Biochemist: How does a binder grip a surface that mixes negatively charged glutamates with nonpolar and aromatic side chains? That is the problem at this site on an EfeO-type cupredoxin-like domain-containing protein from Gammaproteobacteria.

The target sequence is: MRNKELKNKALRKNSKKALPVAALLLLTLPVVAEQKVFELQIKDHLFQPSVLYVPAGEKVKLLVLNQDPSPEEFESFSLNREKVILGKGKATLFVGPLQPGKYQFFGEYNPDSAQGVLIALPEEQWLRYKANHAY

The starting 87-residue minibinder is: SEEAIRQVLEAEIARLKRRVPDLTGIHARLEAIAKSGKSLKEKLEEILAILEANAAETLGPDSGFSPEEKHAYARMIKTLRELIAAV

Computed backbone of the complex, before any changes:
Amino acid sequence: MRNKELKNKALRKNSKKALPVAALLLLTLPVVAEQKVFELQIKDHLFQPSVLYVPAGEKVKLLVLNQDPSPEEFESFSLNREKVILGKGKATLFVGPLQPGKYQFFGEYNPDSAQGVLIALPEEQWLRYKANHAY
Amino acid sequence: SEEAIRQVLEAEIARLKRRVPDLTGIHARLEAIAKSGKSLKEKLEEILAILEANAAETLGPDSGFSPEEKHAYARMIKTLRELIAAV
């Protein structure tokens, strides 16, 4: 009786906060998101790949890895993103949800060489792209 | 690291010289500070102060700078503020 009641009281007295917190923690399953991370490398002042395909209509996580000893700045007017990446460093960027289309980006410290385009594909085209590529 | 941040400062000065004509005559002042024996934080703060003091003339509608040149100038100010916060 007392041990059951203490267990229930602890859950209920502190648990109005704990139960909502526990429910929120259980709801973190969507937060253990299987969101694909899209990798973009910088080497020899070039973006690799120079054409990056992503799903339209979804938030996209970009991981920019600078393999060069010199810094670079990822810059895109159409994505409204500017980020300095230290030499041998990395940076995370979030873009979208994007409309289907092409989004130019470049390296502001080496603009003549560091050029690329992000292509946001509508869902059906994205699924076909994934089926045909190693994404 | 301070060396990584110093490299960004050097790249930013190079970018400014490439993107923004020296109509207000500040490029030599920025280079002199960058080459000085001052600490990295002092260099960043002094260069930022010069850019901010010159901003009304450069970013103003009568400046003679294009929108792209103004953007590059304003972008450098933002980057230096971020570097200072990191030092």

Structural biologist: The binder meets it with helices 1 and 4. Every structure and binding effect here is computed, and none is measured.

Biochemist: Call the best design so far the parent. Is binding preserved when the binder's arginine 18 goes to phenylalanine?

Structural biologist: No, it's predicted to be reduced. Arg18, on helix 1, hydrogen-bonds to the backbone of target Glu108, which a phenyl ring cannot do. The mutant has no reliably modelled position on the target.

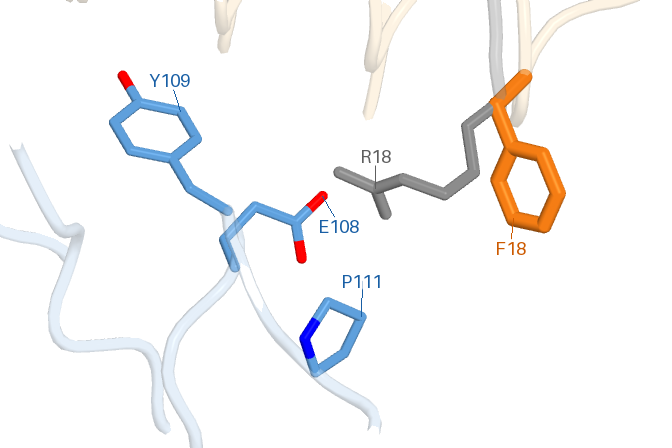
Arginine 18 to phenylalanine near target Glu108, Tyr109 and Pro111, with the old side chain gray, the new one orange and target residues blue. These views use one predicted model apiece and draw its polar contacts as dashes; a bond that most other predictions lack is treated as absent in the text.

Biochemist: I need a binder at least as good as the parent. Does threonine 79 to asparagine clear that bar?

Structural biologist: Yes, and the prediction far surpasses it. Thr79, on helix 4, only grazes target Val84, whereas Asn79 hydrogen-bonds to target Glu73. The longer amide probably brings a donor within reach of the carboxylate. This mutant becomes the parent.

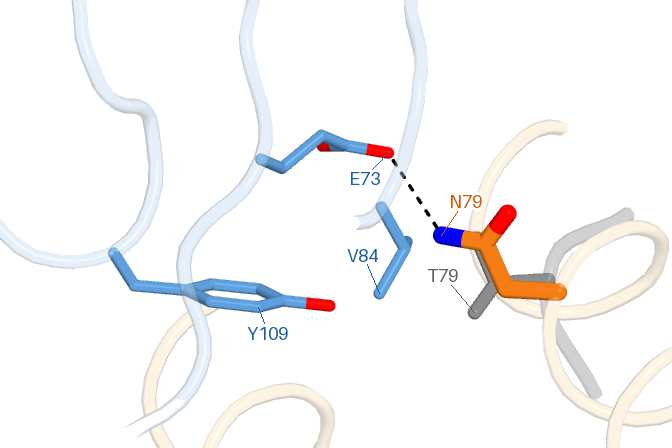
Threonine 79 to asparagine near target Glu73, Val84 and Tyr109.

Biochemist: What happens to binding with arginine 19 to leucine?

Structural biologist: It is expected to drop sharply. Arg19, on helix 1, forms a salt bridge with target Glu108, which uncharged leucine hardly reaches. Binder Arg15 also loses its bridge to Glu108, and binder His71 and Arg75 lose hydrogen bonds to target Glu82, suggesting that Arg19 helps seat both helices.

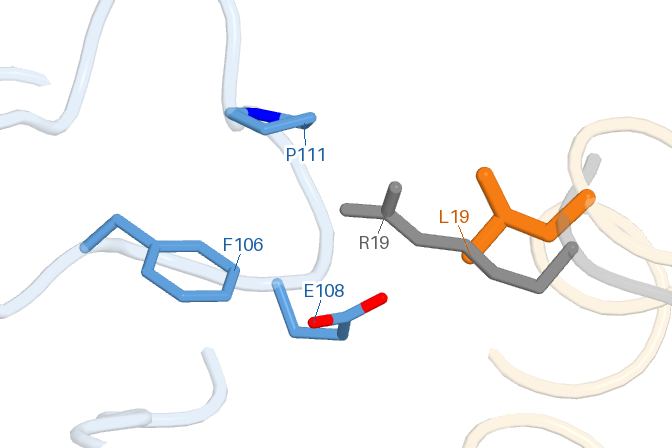
Arginine 19 to leucine near target Phe106, Glu108 and Pro111.

Biochemist: Does methionine 76 to phenylalanine make the binder less effective?

Structural biologist: No, it's about equally effective in the prediction. Neither side chain at this helix 4 position keeps in contact with the target. The parent retains methionine.

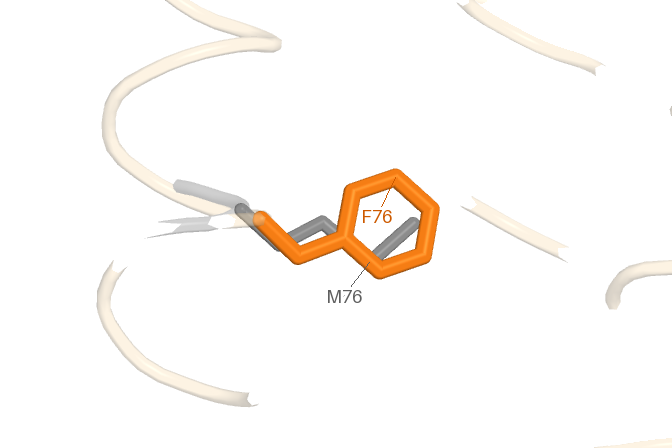
Methionine 76 to phenylalanine, with no target residue close enough to draw.

Biochemist: Weaker or stronger: arginine 18 to phenylalanine, now alongside Asn79?

Structural biologist: Much weaker, as modelled. In this parent, Arg18 bonds to the target's Glu108 backbone and lies against its Pro111. Phe18 makes no lasting contact, so the ring apparently replaces neither interaction.

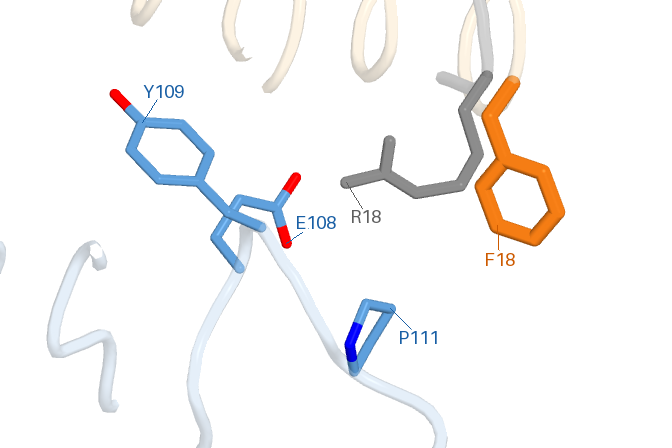
Arginine 18 to phenylalanine in the Asn79 parent, near target Glu108, Tyr109 and Pro111.

Biochemist: Is binding preserved with valine 8 to methionine?

Structural biologist: No, the predicted loss is large. Val8, on helix 1, nestles against target Pro71 and Val84. No dependable complex emerges for the mutant, but I suspect methionine is too long for a space that suits compact valine.

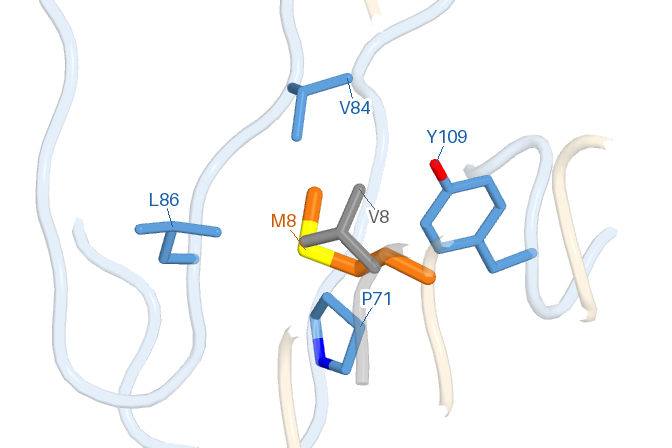
Valine 8 to methionine near target Pro71, Val84, Leu86 and Tyr109.

Biochemist: Does alanine 11 to glutamine at least equal the parent?

Structural biologist: Yes, it's predicted to roughly match it. Ala11, on helix 1, rests against target Tyr109, and so does glutamine, whose amide finds no new partner. Alanine stays.

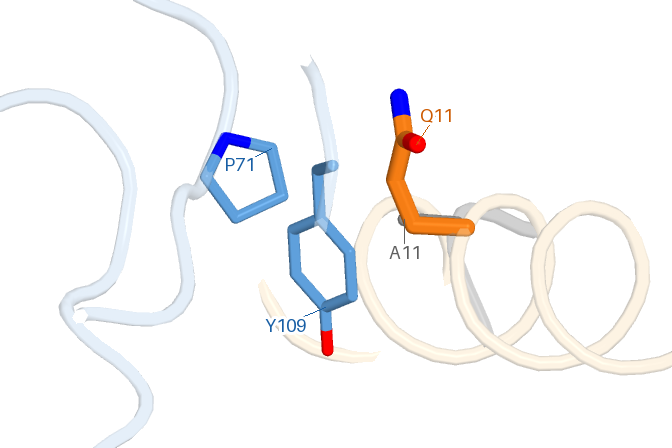
Alanine 11 to glutamine near target Pro71 and Tyr109.

Biochemist: What does histidine 71 to isoleucine do to binding?

Structural biologist: Predicted binding falls steeply. His71, on helix 4, hydrogen-bonds to target Glu82, while nonpolar isoleucine loses touch with the target. Binder Arg75 trades target Glu73 for target Glu75 and loses its bond to the Glu82 backbone. Binder Lys78 gains a bridge to Glu82, but binder Arg15 loses its bridge to Glu108. The new pairings apparently don't compensate.

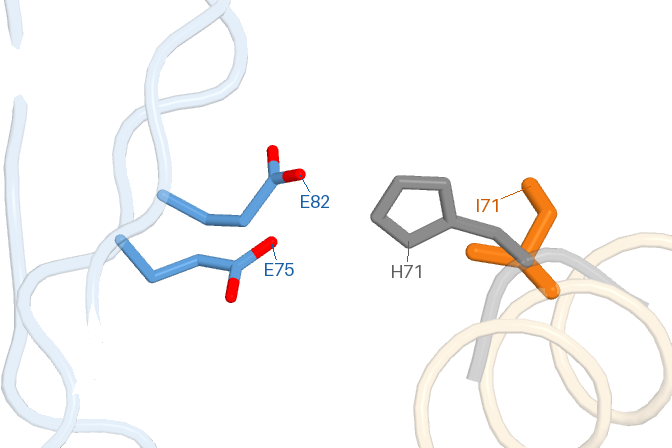
Histidine 71 to isoleucine near target Glu75 and Glu82.

Biochemist: And is the binder less effective with histidine 71 to threonine?

Structural biologist: Yes, far less effective by prediction, and its placement is uncertain. Threonine can donate a hydrogen bond but may be too short to reach target Glu82. Taken with isoleucine, this suggests the position needs both polarity and reach.

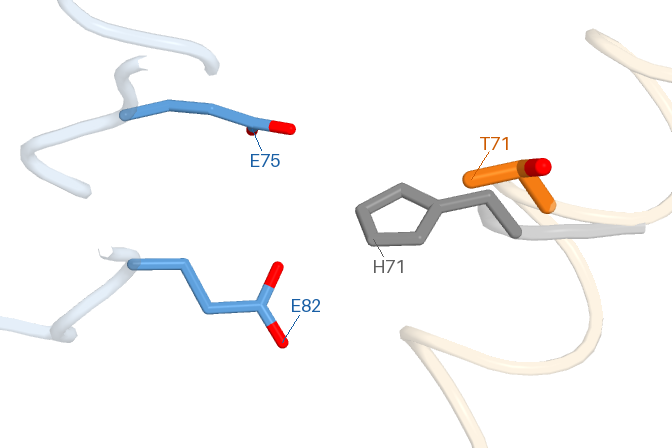
Histidine 71 to threonine near target Glu75 and Glu82.

Biochemist: Weaker or stronger with alanine 4 to glutamate?

Structural biologist: Much weaker in the prediction. Ala4, on helix 1, sits against target Leu86. The mutant yields no trustworthy arrangement to inspect, but a larger, charged group plausibly fits poorly beside leucine, especially on an already acidic surface.

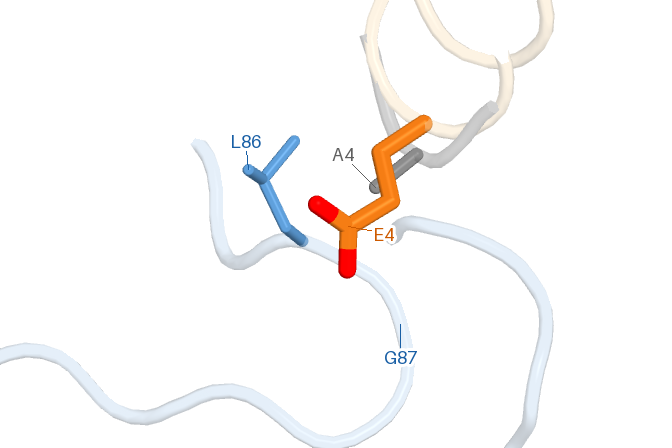
Alanine 4 to glutamate near target Leu86 and Gly87.

Biochemist: Does binding survive alanine 11 to glycine?

Structural biologist: It's predicted to be greatly reduced. Without alanine's methyl group, the position only brushes target Tyr109. Glycine also tends to destabilize helices, so both effects may contribute.

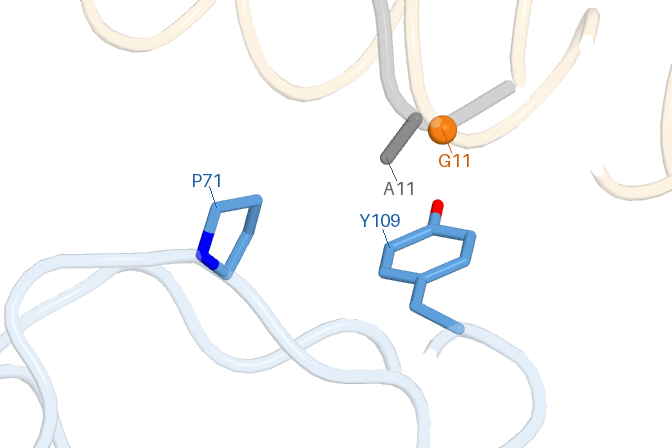
Alanine 11 to glycine near target Pro71 and Tyr109.

Biochemist: Does arginine 15 to tyrosine meet the parent's standard?

Structural biologist: No, it is computed to fall far short. Arg15, on helix 1, bridges target Glu73 and Glu108 and lies along the latter. Neutral tyrosine cannot form salt bridges, which may be why the mutant has no convincing docked position.

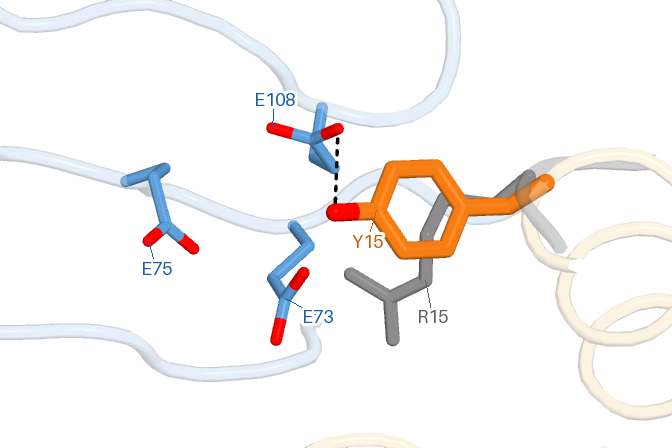
Arginine 15 to tyrosine near target Glu73, Glu75 and Glu108.

Biochemist: What happens with glutamate 10 to aspartate?

Structural biologist: Binding is expected to go up. This helix 1 side chain shortens and keeps its charge, but neither version has a persistent target contact, so the contacts don't explain the gain. Asp10 joins Asn79 in the new parent.

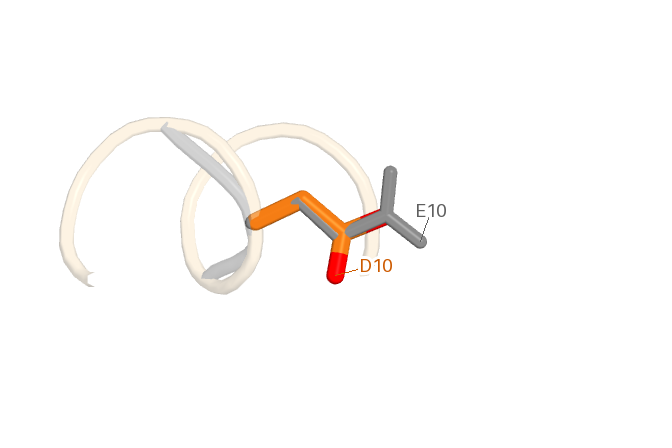
Glutamate 10 to aspartate, with no target residue close enough to draw.

Biochemist: Does alanine 11 to methionine make binding less effective?

Structural biologist: Yes, less effective, as modelled. Methionine keeps the contact with target Tyr109 and adds target Pro71, so more contact need not help. Since glutamine is tolerated, size alone is an unlikely explanation, and the cause remains unclear.

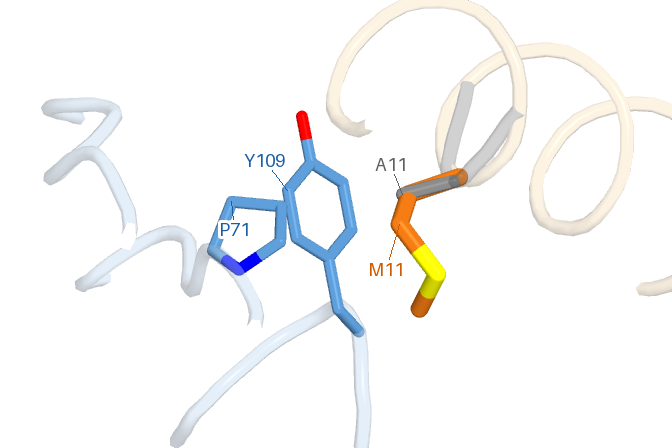
Alanine 11 to methionine near target Pro71 and Tyr109.

Biochemist: Weaker or stronger with arginine 18 to histidine?

Structural biologist: Predicted to be far weaker. Arg18 now engages target Glu108 through both a backbone hydrogen bond and a salt bridge, and touches target Pro111. The mutant cannot be placed with confidence. Histidine is shorter and mostly neutral, so, like phenylalanine, it probably lacks the necessary reach and charge.

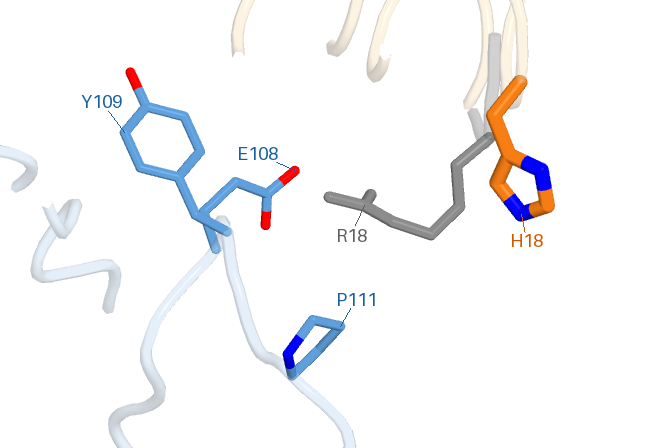
Arginine 18 to histidine near target Glu108, Tyr109 and Pro111.

Biochemist: Is binding preserved with arginine 75 to serine?

Structural biologist: Preserved and improved, the prediction says. Arg75, on helix 4, bridges target Glu73 and Glu82, and also lies against Glu82 and bonds to its backbone. Serine has just a hydrogen bond to Glu82. Meanwhile, binder His71 gains contact with target Phe77, and binder Arg18 leaves target Pro111. Perhaps the smaller side chain lets helix 4 settle better, outweighing the lost salt bridges. The parent takes on Ser75.

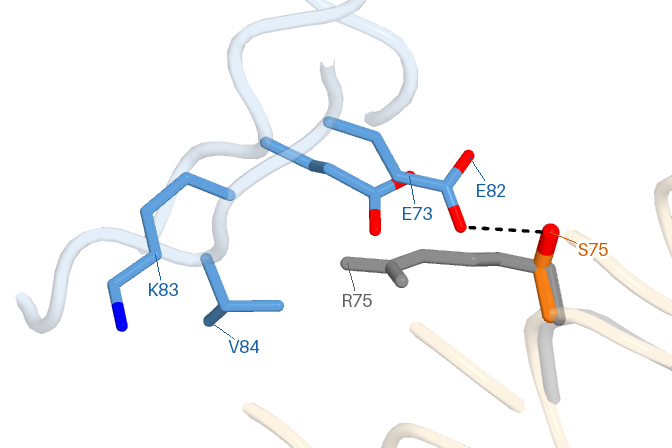
Arginine 75 to serine near target Glu73, Glu82, Lys83 and Val84.

Biochemist: Is asparagine 79 to isoleucine at least as good as that parent?

Structural biologist: No, its predicted binding falls well short. Isoleucine keeps asparagine's contact with target Val84 but loses the hydrogen bond to target Glu73, even as binder Arg15 gains a bridge to target Glu75. Threonine also lacks that hydrogen bond, which points to it as asparagine's advantage.

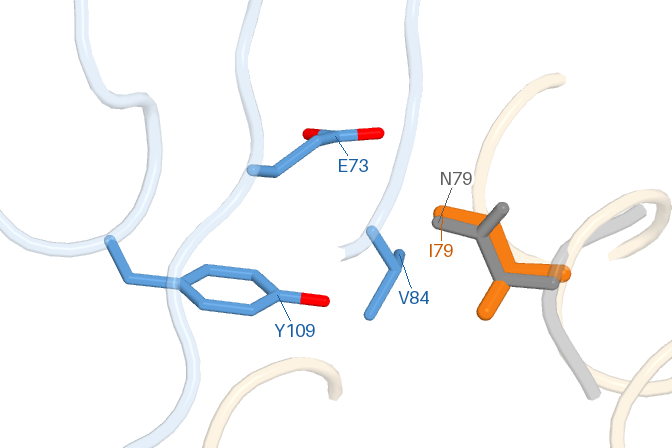
Asparagine 79 to isoleucine near target Glu73, Val84 and Tyr109.

Biochemist: Which design comes out best overall?

Structural biologist: The one carrying three mutations: threonine 79 to asparagine, glutamate 10 to aspartate and arginine 75 to serine. Its interface is confidently modelled, and its predicted binding is far better than the starting design's.

Its sequence is: SEEAIRQVLDAEIARLKRRVPDLTGIHARLEAIAKSGKSLKEKLEEILAILEANAAETLGPDSGFSPEEKHAYASMIKNLRELIAAV

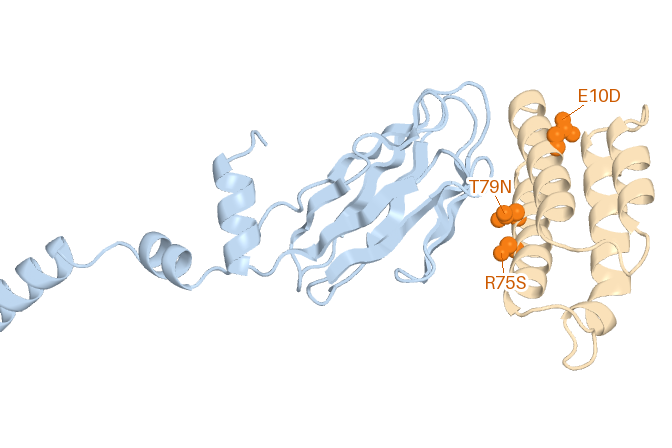
The whole final complex, with the target pale blue, the binder pale orange and side chains that differ from the start as orange spheres.

Biochemist: So what does this target want from a binder?

Structural biologist: On helix 1, the predictions favor long, positive side chains: Arg15, Arg18 and Arg19 converge on target Glu108, with Arg15 also reaching Glu73. Earlier in that helix they favor compact nonpolar residues, with Ala4 against target Leu86, Val8 against Pro71 and Val84, and Ala11 against Tyr109, where glutamine also serves. Binder Gln7 and Glu12 touch target Pro71 and Tyr109 respectively, but are untested. Asp10 is preferred for no evident reason.

On helix 4, they favor hydrogen-bond donors of suitable length: His71 for target Glu75 and Glu82, Ser75 for Glu82, and Asn79 for Glu73. Not every glutamate needs an opposing charge, since serine outdoes arginine at binder position 75.

In the binder, they argue against rings or leucine in place of the helix 1 arginines, glutamate at 4, methionine at 8 or 11, glycine at 11, and isoleucine or threonine at 71 or 79.